The target was the CRISPR-associated endoribonuclease Cas2 from Vibrio breoganii, possibly a single domain of the protein. The binding site spanned a helical face, the neighbouring strands and their connecting loops.

Target sequence: MIGILCYDICDAKRLQKMHRLACGYGVPMQYSVFLIQLSQAQLTQLAKDIENTIDNKEDNVKIYPIKHIPKEYLSDIGVTVTTDGLILT

Starting antibody Fv: VH: QVQLQESGPGLVAPSQSLSITCTVSGFSLGPEIDNWVRQPPGKGLEWLGMILGGGITAYNSALKSRLSISKDNSKSQVFLKMNSLHTDDTARYYCARTEGGGMKYWGQGTTVTVSS VL: DIVLTQSPASLSASVGETVTITCRASGNIDKDLAWYQQKQGKSPQLLVYYTDSLADGVPSRFSGSGSGTQYSLKINSLQPDDFGSYYCQHYSVISTFGGGTKLEIK

Predicted starting complex, target first:
């Protein structure tokens, strides 16, 4: 599954931990935004790792499949959709 | 353990195109993020671009008009194409796989000389 | 794009000394920085990723540190095998390398 991992973490220590965790699963695009391409097993493991890192009451983490993201928003974060696939800019 | 091996043309004339193949063997648990890096003789490393397992690419901004990275997952091969070669493109070309953000696995590199 | 300025460009030191190589980024890179060692005629080898995490098999006398725009690689108790070139790298959608530091025996 190809998608965008986005997060908004309220605590500075948890934010550093979340960023470090995300670097193990994807490519950083901009602060708190990562491009991921993961198998279902890797997604399940990522979800467990996120749960162990964040505060569910304060923090927000979203994973958006690429097909569910408007073309304009993809362009704003450096992703271009072409007939040949996706290009990161 | 992942192993990478580059195969390229050796000598290429100016204004022509360069094509290099990286053959990947072995298995890693992380995302498949494969990079191209070059090194001119006696100089530093220069990142050229990357490709993900699903075909998503990103390129060095200064070179992107001349670069194309593609892959064939059925053959476990990654391809670099560079158009409109100059003598300054003479370098050793590496493929490398990222794990955890750093490029953990490197091929031995292949030397490409651009000369008349 | 991020530009990495590596200092010094070359450095001479004796076995047993401690050296520090620096890498300055043109903007905040959020600790997304790796260090590589390259010996003459060989491929680069990953030493450190995410600023301060040692890659597998790397001796503990290597250490990375930094945040924001300022990063360092420290090598304690230099060994003969440590002489060669060192590169920092910022990894993102667009990756960049520093200009390198050549570490030579005094």
């Amino acid at each position: 599954m190809i998608g965008i991992l986005c997060y908004d973490i309220c605590d500075a220590k948890r934010l550093q931990k979340m960023h470090r965790l995300a670097c193990g699963y994807g490519v950083p695009m901009q602060y708190s935004v990562f491009l991921i391409q993961l198998s279902q097993a890797q997604l399940t493991q990522l979800a467990k790792d996120i749960e162990n890192t964040i505060d569910n009451k304060e923090d927000n983490v979203k994973i958006y499949p690429i097909k569910h993201i408007p073309k304009e928003y993809l362009s704003d974060i450096g992703v271009t959709v072409t007939t040949d696939g996706l290009i990161l800019t | 353990q992942v192993q990478l091996q580059e195969s390229g043309p050796g000598l290429v004339a100016p204004s022509q195109s360069l094509s290099i193949t990286c053959t990947v063997s072995g298995f890693s648990l992380g995302p498949e993020i494969d990079n191209w890096v070059r090194q001119p003789p006696g100089k530093g490393l220069e990142w050229l671009g990357m490709i993900l397992g699903g075909g998503i690419t990103a390129y060095n901004s200064a070179l992107k008009s001349r670069l194309s990275i593609s892959k064939d997952n059925s053959k476990s091969q990654v391809f670099l194409k560079m158009n409109s070669l100059h003598t300054d493109d003479t370098a050793r070309y590496y493929c490398a796989r990222t794990e955890g953000g750093g490029m953990k696995y490197w091929g031995q590199g292949t030397t490409v000389t651009v000369s008349s | 794009d991020i530009v990495l300025t590596q200092s010094p460009a070359s450095l001479s030191a004796s076995v047993g000394e401690t050296v520090t190589i620096t890498c300055r980024a043109s903007g905040n890179i959020d600790k997304d920085l790796a260090w590589y060692q390259q010996k003459q005629g060989k491929s680069p080898q990953l030493l450190v990723y995410y600023t301060d995490s040692l890659a597998d098999g790397v001796p503990s006398r290597f250490s990375g540190s930094g945040s924001g725009t300022q990063y360092s690689l420290k090598i304690n108790s230099l060994q003969p095998d440590d002489f060669g070139s060192y590169y920092c790298q910022h990894y993102s959608v667009i990756s960049t390398f520093g200009g390198g530091t050549k570490l030579e025996i005094k």

Heavy- and light-chain residues carry the prefixes H: and L: and are numbered sequentially along each chain, not by an antibody scheme; target residues have no prefix. All structures and effects on binding were computed, and none was measured. Each trial modified, and was compared with, the best design so far, termed the reference.

Trial 1 introduced L:D32Y in CDR-L1, where the aspartate had hydrogen-bonded to H19. The variant was more likely to bind, by the model, and became the reference. In a shifted pose, the tyrosine packed against H19, P28, Q30 and Y31 and hydrogen-bonded to the backbone of Q30 and S32, while the heavy chain also gained contacts. The large ring probably filled space between helix and loop that aspartate could not.

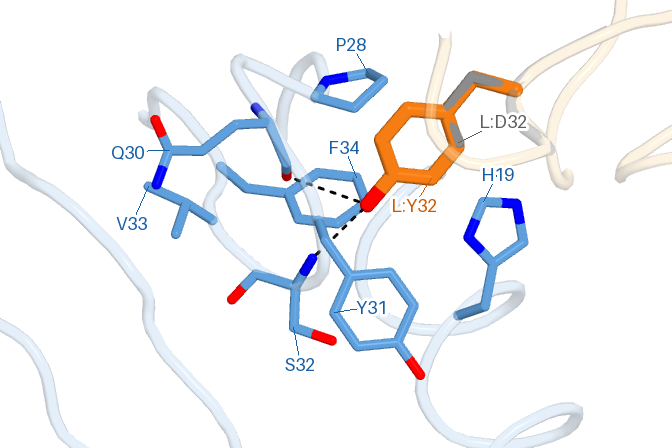
L:D32Y beside H19, P28, Q30 and Y31, with the old side chain gray, the new one orange and target residues blue. Each close-up shows one of several predicted models, with close polar atoms joined by dashes; a bond that most other predictions lack is treated as absent in the text.

Trial 2 tested L:Y50K at a CDR-L2 tyrosine that lay against H19. It ranked lower. Lysine still reached H19, but the backbone hydrogen bond from H:I56 to Q37 was lost. A flexible cation may have suited this helix, which also bears R20, less well than a flat ring.

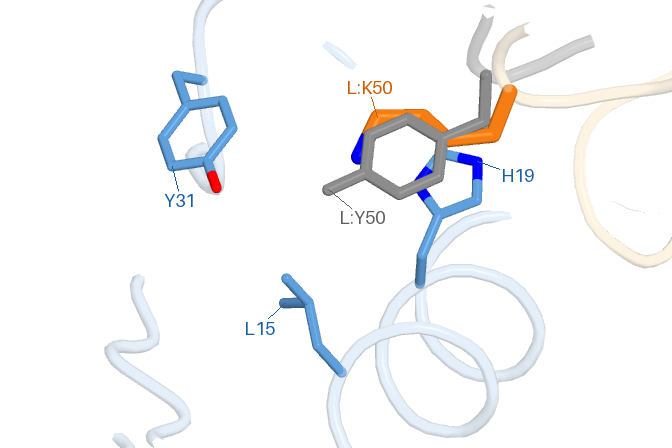
L:Y50K with L15, H19 and Y31.

In trial 3, L:Y49L replaced a framework tyrosine hydrogen-bonded to R20. The ranking was essentially unchanged, and the reference was kept. Leucine made no stable target contact, suggesting that the bond had contributed little.

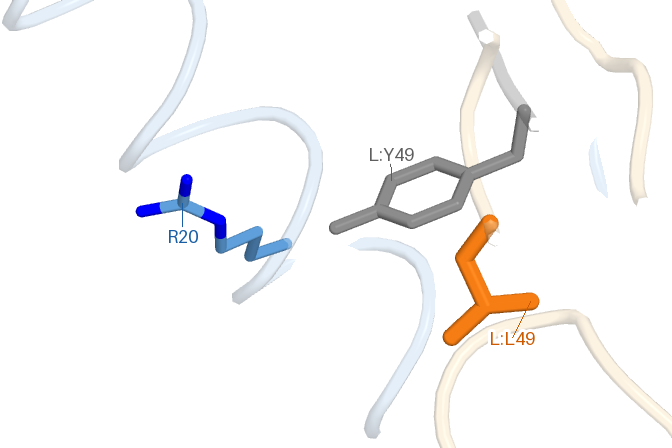
L:Y49L with R20.

Trial 4 combined H:G54L/L:D30Q/L:Y91D/L:V93I. Beforehand, the H:G54 backbone bonded to Q37, L:D30 packed and hydrogen-bonded at Y31, L:Y91 engaged H19 and P28, and L:V93 met P28 and M29. The model judged this variant far less likely to bind. L:I93 made broader hydrophobic contact, but L:D91 only grazed P28, and the hydrogen bonds at H:54, L:30 and L:91 disappeared. Loss of the L:Y91 ring was a plausible cause, though it was not isolated.

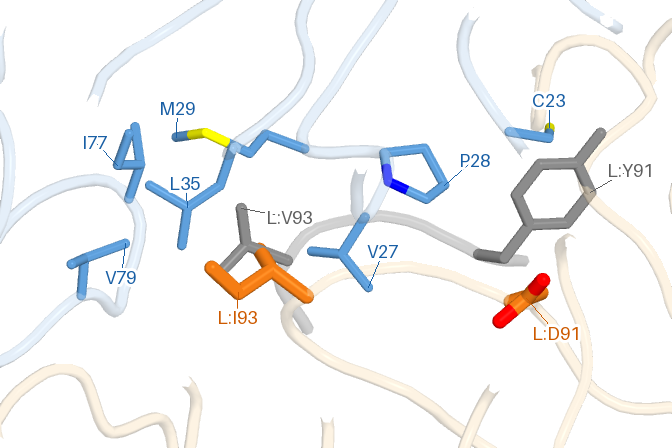
L:V93I and L:Y91D near V27, P28, M29 and L35.

Trial 5 applied H:P31D/H:L52I/H:G55L/L:D56F. H:P31 had rested on G24, Y25 and L38, and the H:G55 backbone had bonded to Q37; H:L52 only skirted V27 and Q37, as L:D56 did R20. The combination ranked below the reference. The pose moved, H:D31 bonded to the Q37 backbone, H:I52 met V27 and H:L55 paired with the L86 backbone, while L:F56 had no lasting contact. These gains apparently failed to offset the lost proline packing and the lost CDR-H2 bonds to Q37.

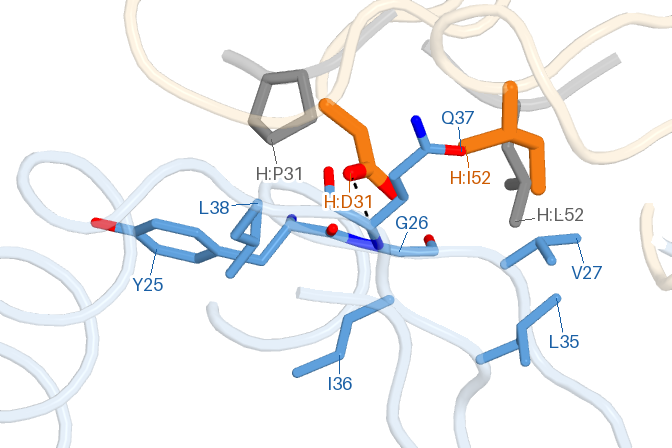
H:P31D and H:L52I near Y25, V27, Q37 and L38.

Trial 6 made H:G30R in CDR-H1, where glycine had scarcely reached G24. The model found binding about as likely as before, so the substitution was not retained. Arginine only brushed G24, Y25, Q42 and D49, forming no salt bridge, and gains and losses elsewhere seemed to cancel.

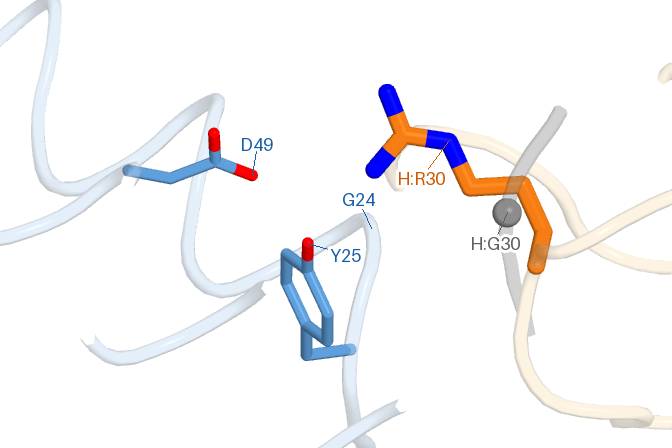
H:G30R with G24, Y25 and D49.

Trial 7 introduced H:G30R/H:G100N/L:D30Y/L:S53D. L:D30 had packed and hydrogen-bonded at Y31, whereas the others made only marginal contact: H:G30 with G24, H:G100 with R20 and C23, and L:S53 with Q16. This design ranked higher, and all four substitutions were carried forward. L:D53 formed a salt bridge with R20 and L:Y30 lay against Y31; H:R30 and H:N100 remained peripheral, although neighbouring CDR-H1 residues engaged Q42. Charge pairing with R20 was a reasonable explanation, but L:S53D was never tested alone.

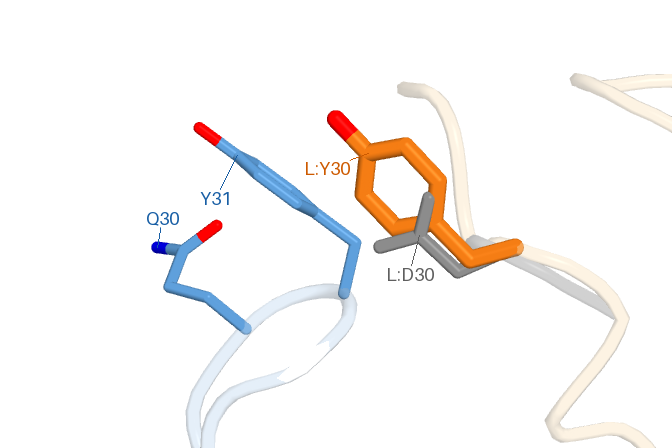
L:D30Y with Q30 and Y31.

In trial 8, H:G55A altered a CDR-H2 glycine that by then barely reached Q37. Binding became more likely, by the model, and the variant replaced the reference. The alanine formed a backbone-to-backbone hydrogen bond with T82, while H:L52 added packing on I36 and H:R30 on Y25. The methyl group may have restricted this glycine-rich loop to a shape suited to the target strand.

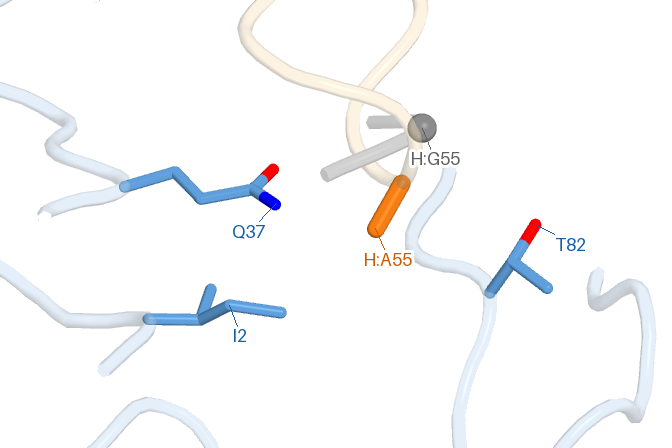
H:G55A with I2, Q37 and T82.

Trial 9 changed the adjacent glycine, also in faint contact with Q37, through H:G54S. Its rank was about level with the reference, which stayed. Serine likewise only grazed Q37, and H:L52 stopped packing there; the hydroxyl apparently found no useful partner.

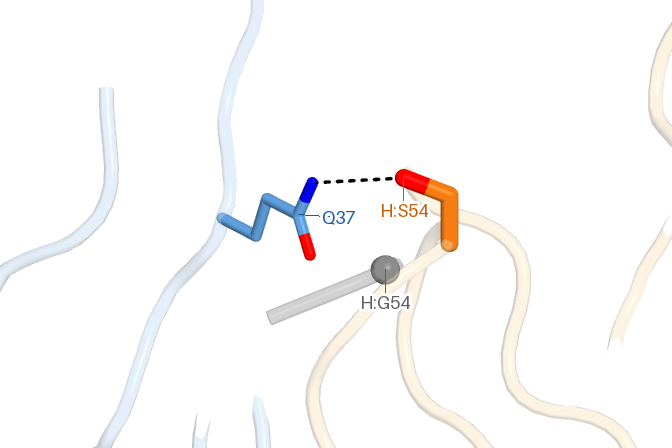
H:G54S with Q37.

Trial 10 comprised H:P31Y/H:G53L/H:A58H/L:K31S. The proline had packed against Y25, L38 and Q42, H:G53 and H:A58 had brushed Q37 and G78 respectively, and L:K31 had sat near the like-charged R20. The design ranked far lower. In an altered pose, H:Y31 and H:L53 both met Y25, H:H58 grazed L35 and L:S31 had no steady partner. Contacts with L38, Q42 and I36 were lost, so the added bulk may have displaced the heavy chain, outweighing any relief of charge repulsion.

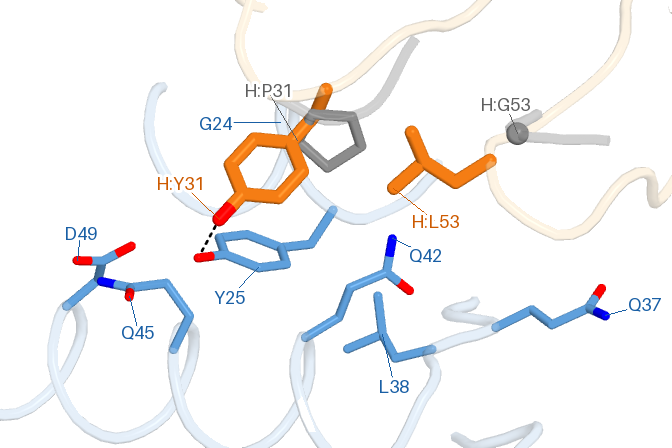
H:P31Y and H:G53L near Y25, Q37, L38 and Q42.

Trial 11 tested L:Y50M, at a tyrosine that now hydrogen-bonded to Q16 and packed against H19 and R20. By the model, the variant was less likely to bind. Methionine preserved the packing but not the hydrogen bond. Taken with the lysine result, this suggested that a flexible chain could not replace the rigid, hydroxyl-bearing ring.

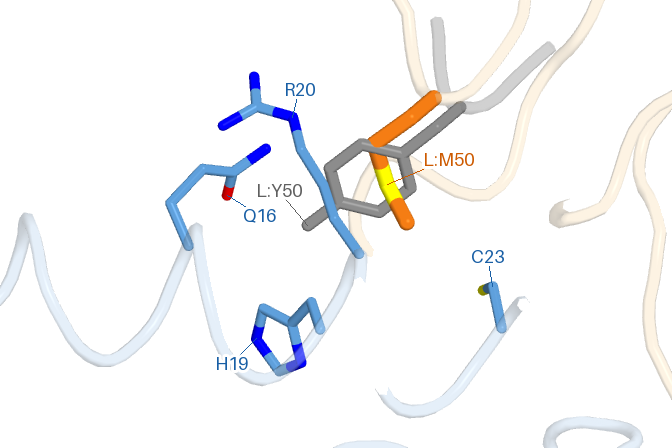
L:Y50M with Q16, H19 and R20.

Trial 12 combined H:L52P/H:I56D/L:Y50R/L:D52S. H:L52 had covered L35, I36 and Q37, H:I56 had covered I2 and L35, L:Y50 had engaged Q16, H19 and R20, and L:D52 had formed a salt bridge with R20. The ranking fell sharply. The pose changed, with H:P52 and H:D56 leaving L35 and reaching I69, L:R50 holding only H19, and L:S52 losing steady contact. Hydrophobic packing and charge pairing were probably both weakened, though their shares could not be separated.

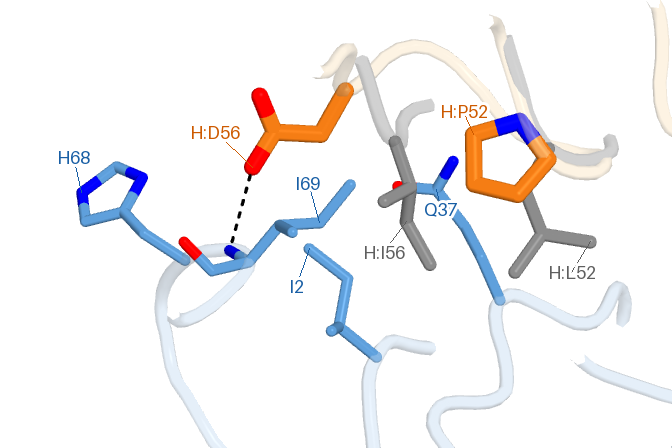
H:I56D and H:L52P near I2, Q37 and I69.

Trial 13 placed L:I94H in CDR-L3, where isoleucine had only skimmed I77. It ranked about the same and was not adopted. Histidine packed against T89, a contact at the target's C-terminus that seemed to add little.

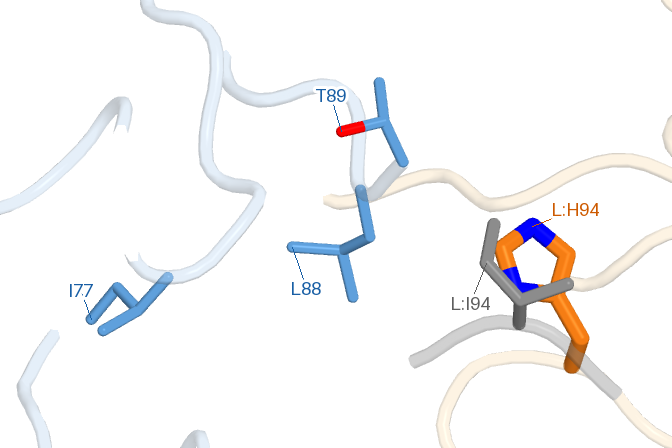
L:I94H with I77, L88 and T89.

In trial 14, L:S92H replaced a serine hydrogen-bonded to the P28 backbone. The model rated binding less likely. Histidine instead packed on M29 and bonded to its backbone, and the bond between L:Y50 and Q16 was lost. The larger side chain may have disturbed the seating of the light chain.

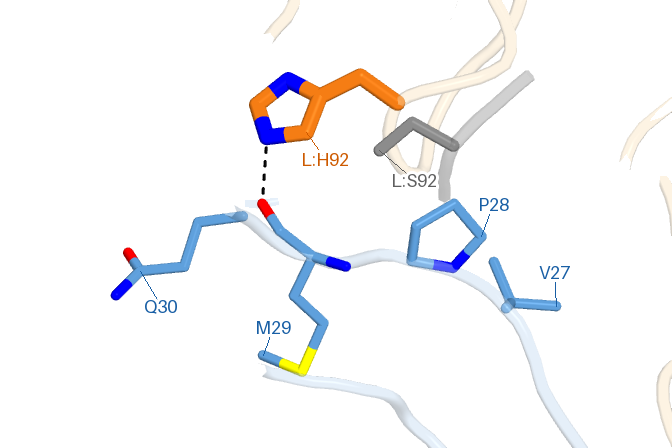
L:S92H with P28, M29 and Q30.

Trial 15 made L:I94L, again at the isoleucine bordering I77. No appreciable change in rank followed, and the reference stood. Leucine was equally marginal at I77, consistent with a tolerant edge position.

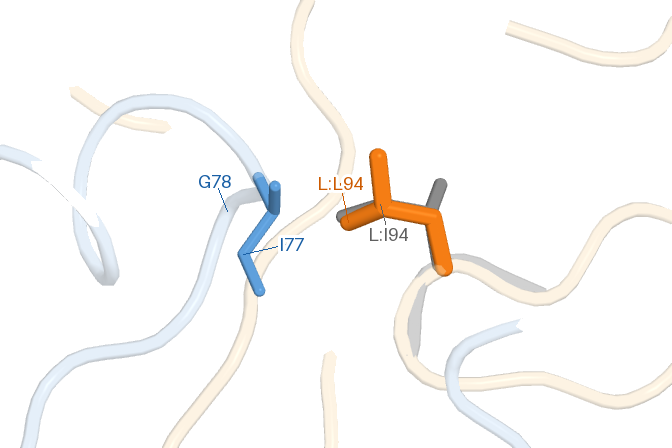
L:I94L with I77 and G78.

Trial 16 examined L:Y30L, at the tyrosine resting against Y31. The variant was about as likely to bind, by the model, and tyrosine was kept. Leucine also packed on Y31, implying that this contact did not require an aromatic ring.

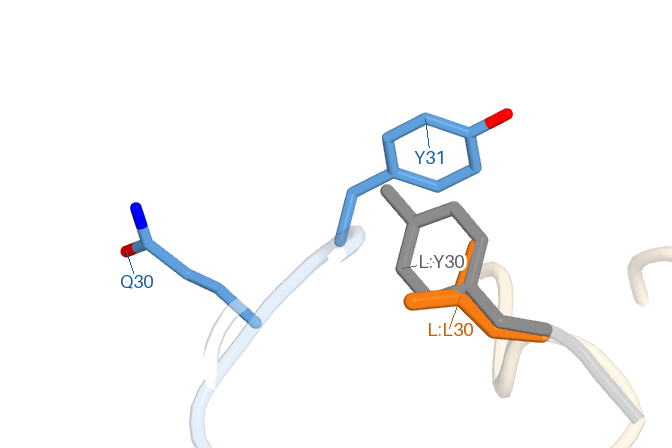
L:Y30L with Q30 and Y31.

The best design overall was that of trial 8, carrying H:G30R/H:G55A/H:G100N/L:D30Y/L:D32Y/L:S53D. It ranked far higher than the starting antibody, and its interface was predicted with confidence.

Final sequence: VH: QVQLQESGPGLVAPSQSLSITCTVSGFSLRPEIDNWVRQPPGKGLEWLGMILGGAITAYNSALKSRLSISKDNSKSQVFLKMNSLHTDDTARYYCARTENGGMKYWGQGTTVTVSS VL: DIVLTQSPASLSASVGETVTITCRASGNIYKYLAWYQQKQGKSPQLLVYYTDDLADGVPSRFSGSGSGTQYSLKINSLQPDDFGSYYCQHYSVISTFGGGTKLEIK

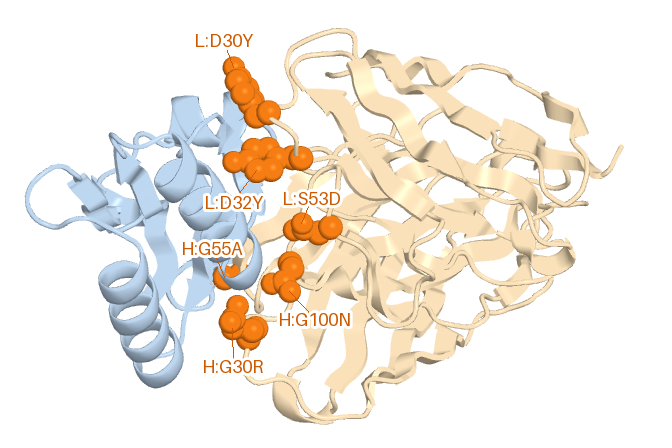
The final complex, with the target pale blue, the binder pale orange and side chains differing from the start as orange spheres.

On the target's helical face, the predictions favored tyrosine at L:32, against H19, C23, P28 and F34, and at L:50, against Q16, H19 and R20. Aspartates at L:52 and L:53 paired with R20, although neither was tested alone. At P28 and M29, a small serine at L:92 was preferred to histidine, beside the backbone bond and packing of L:V93. Along the strands, the favored design placed hydrophobic H:I33, H:M50, H:L52 and H:I56 over V27, L35, I36 and I2, with H:A55 and H:T57 pairing with the backbone of T82 and T80, and compact H:P31 against Y25, L38 and Q42. Positions L:30, L:49, L:94, H:30 and H:54 tolerated the single substitutions tried. The predictions disfavored flexible replacements for L:Y50 and, with less certainty because these came in combinations, loss of L:Y91, replacement of H:P31, bulky residues at H:53 to H:55 and charge at H:56.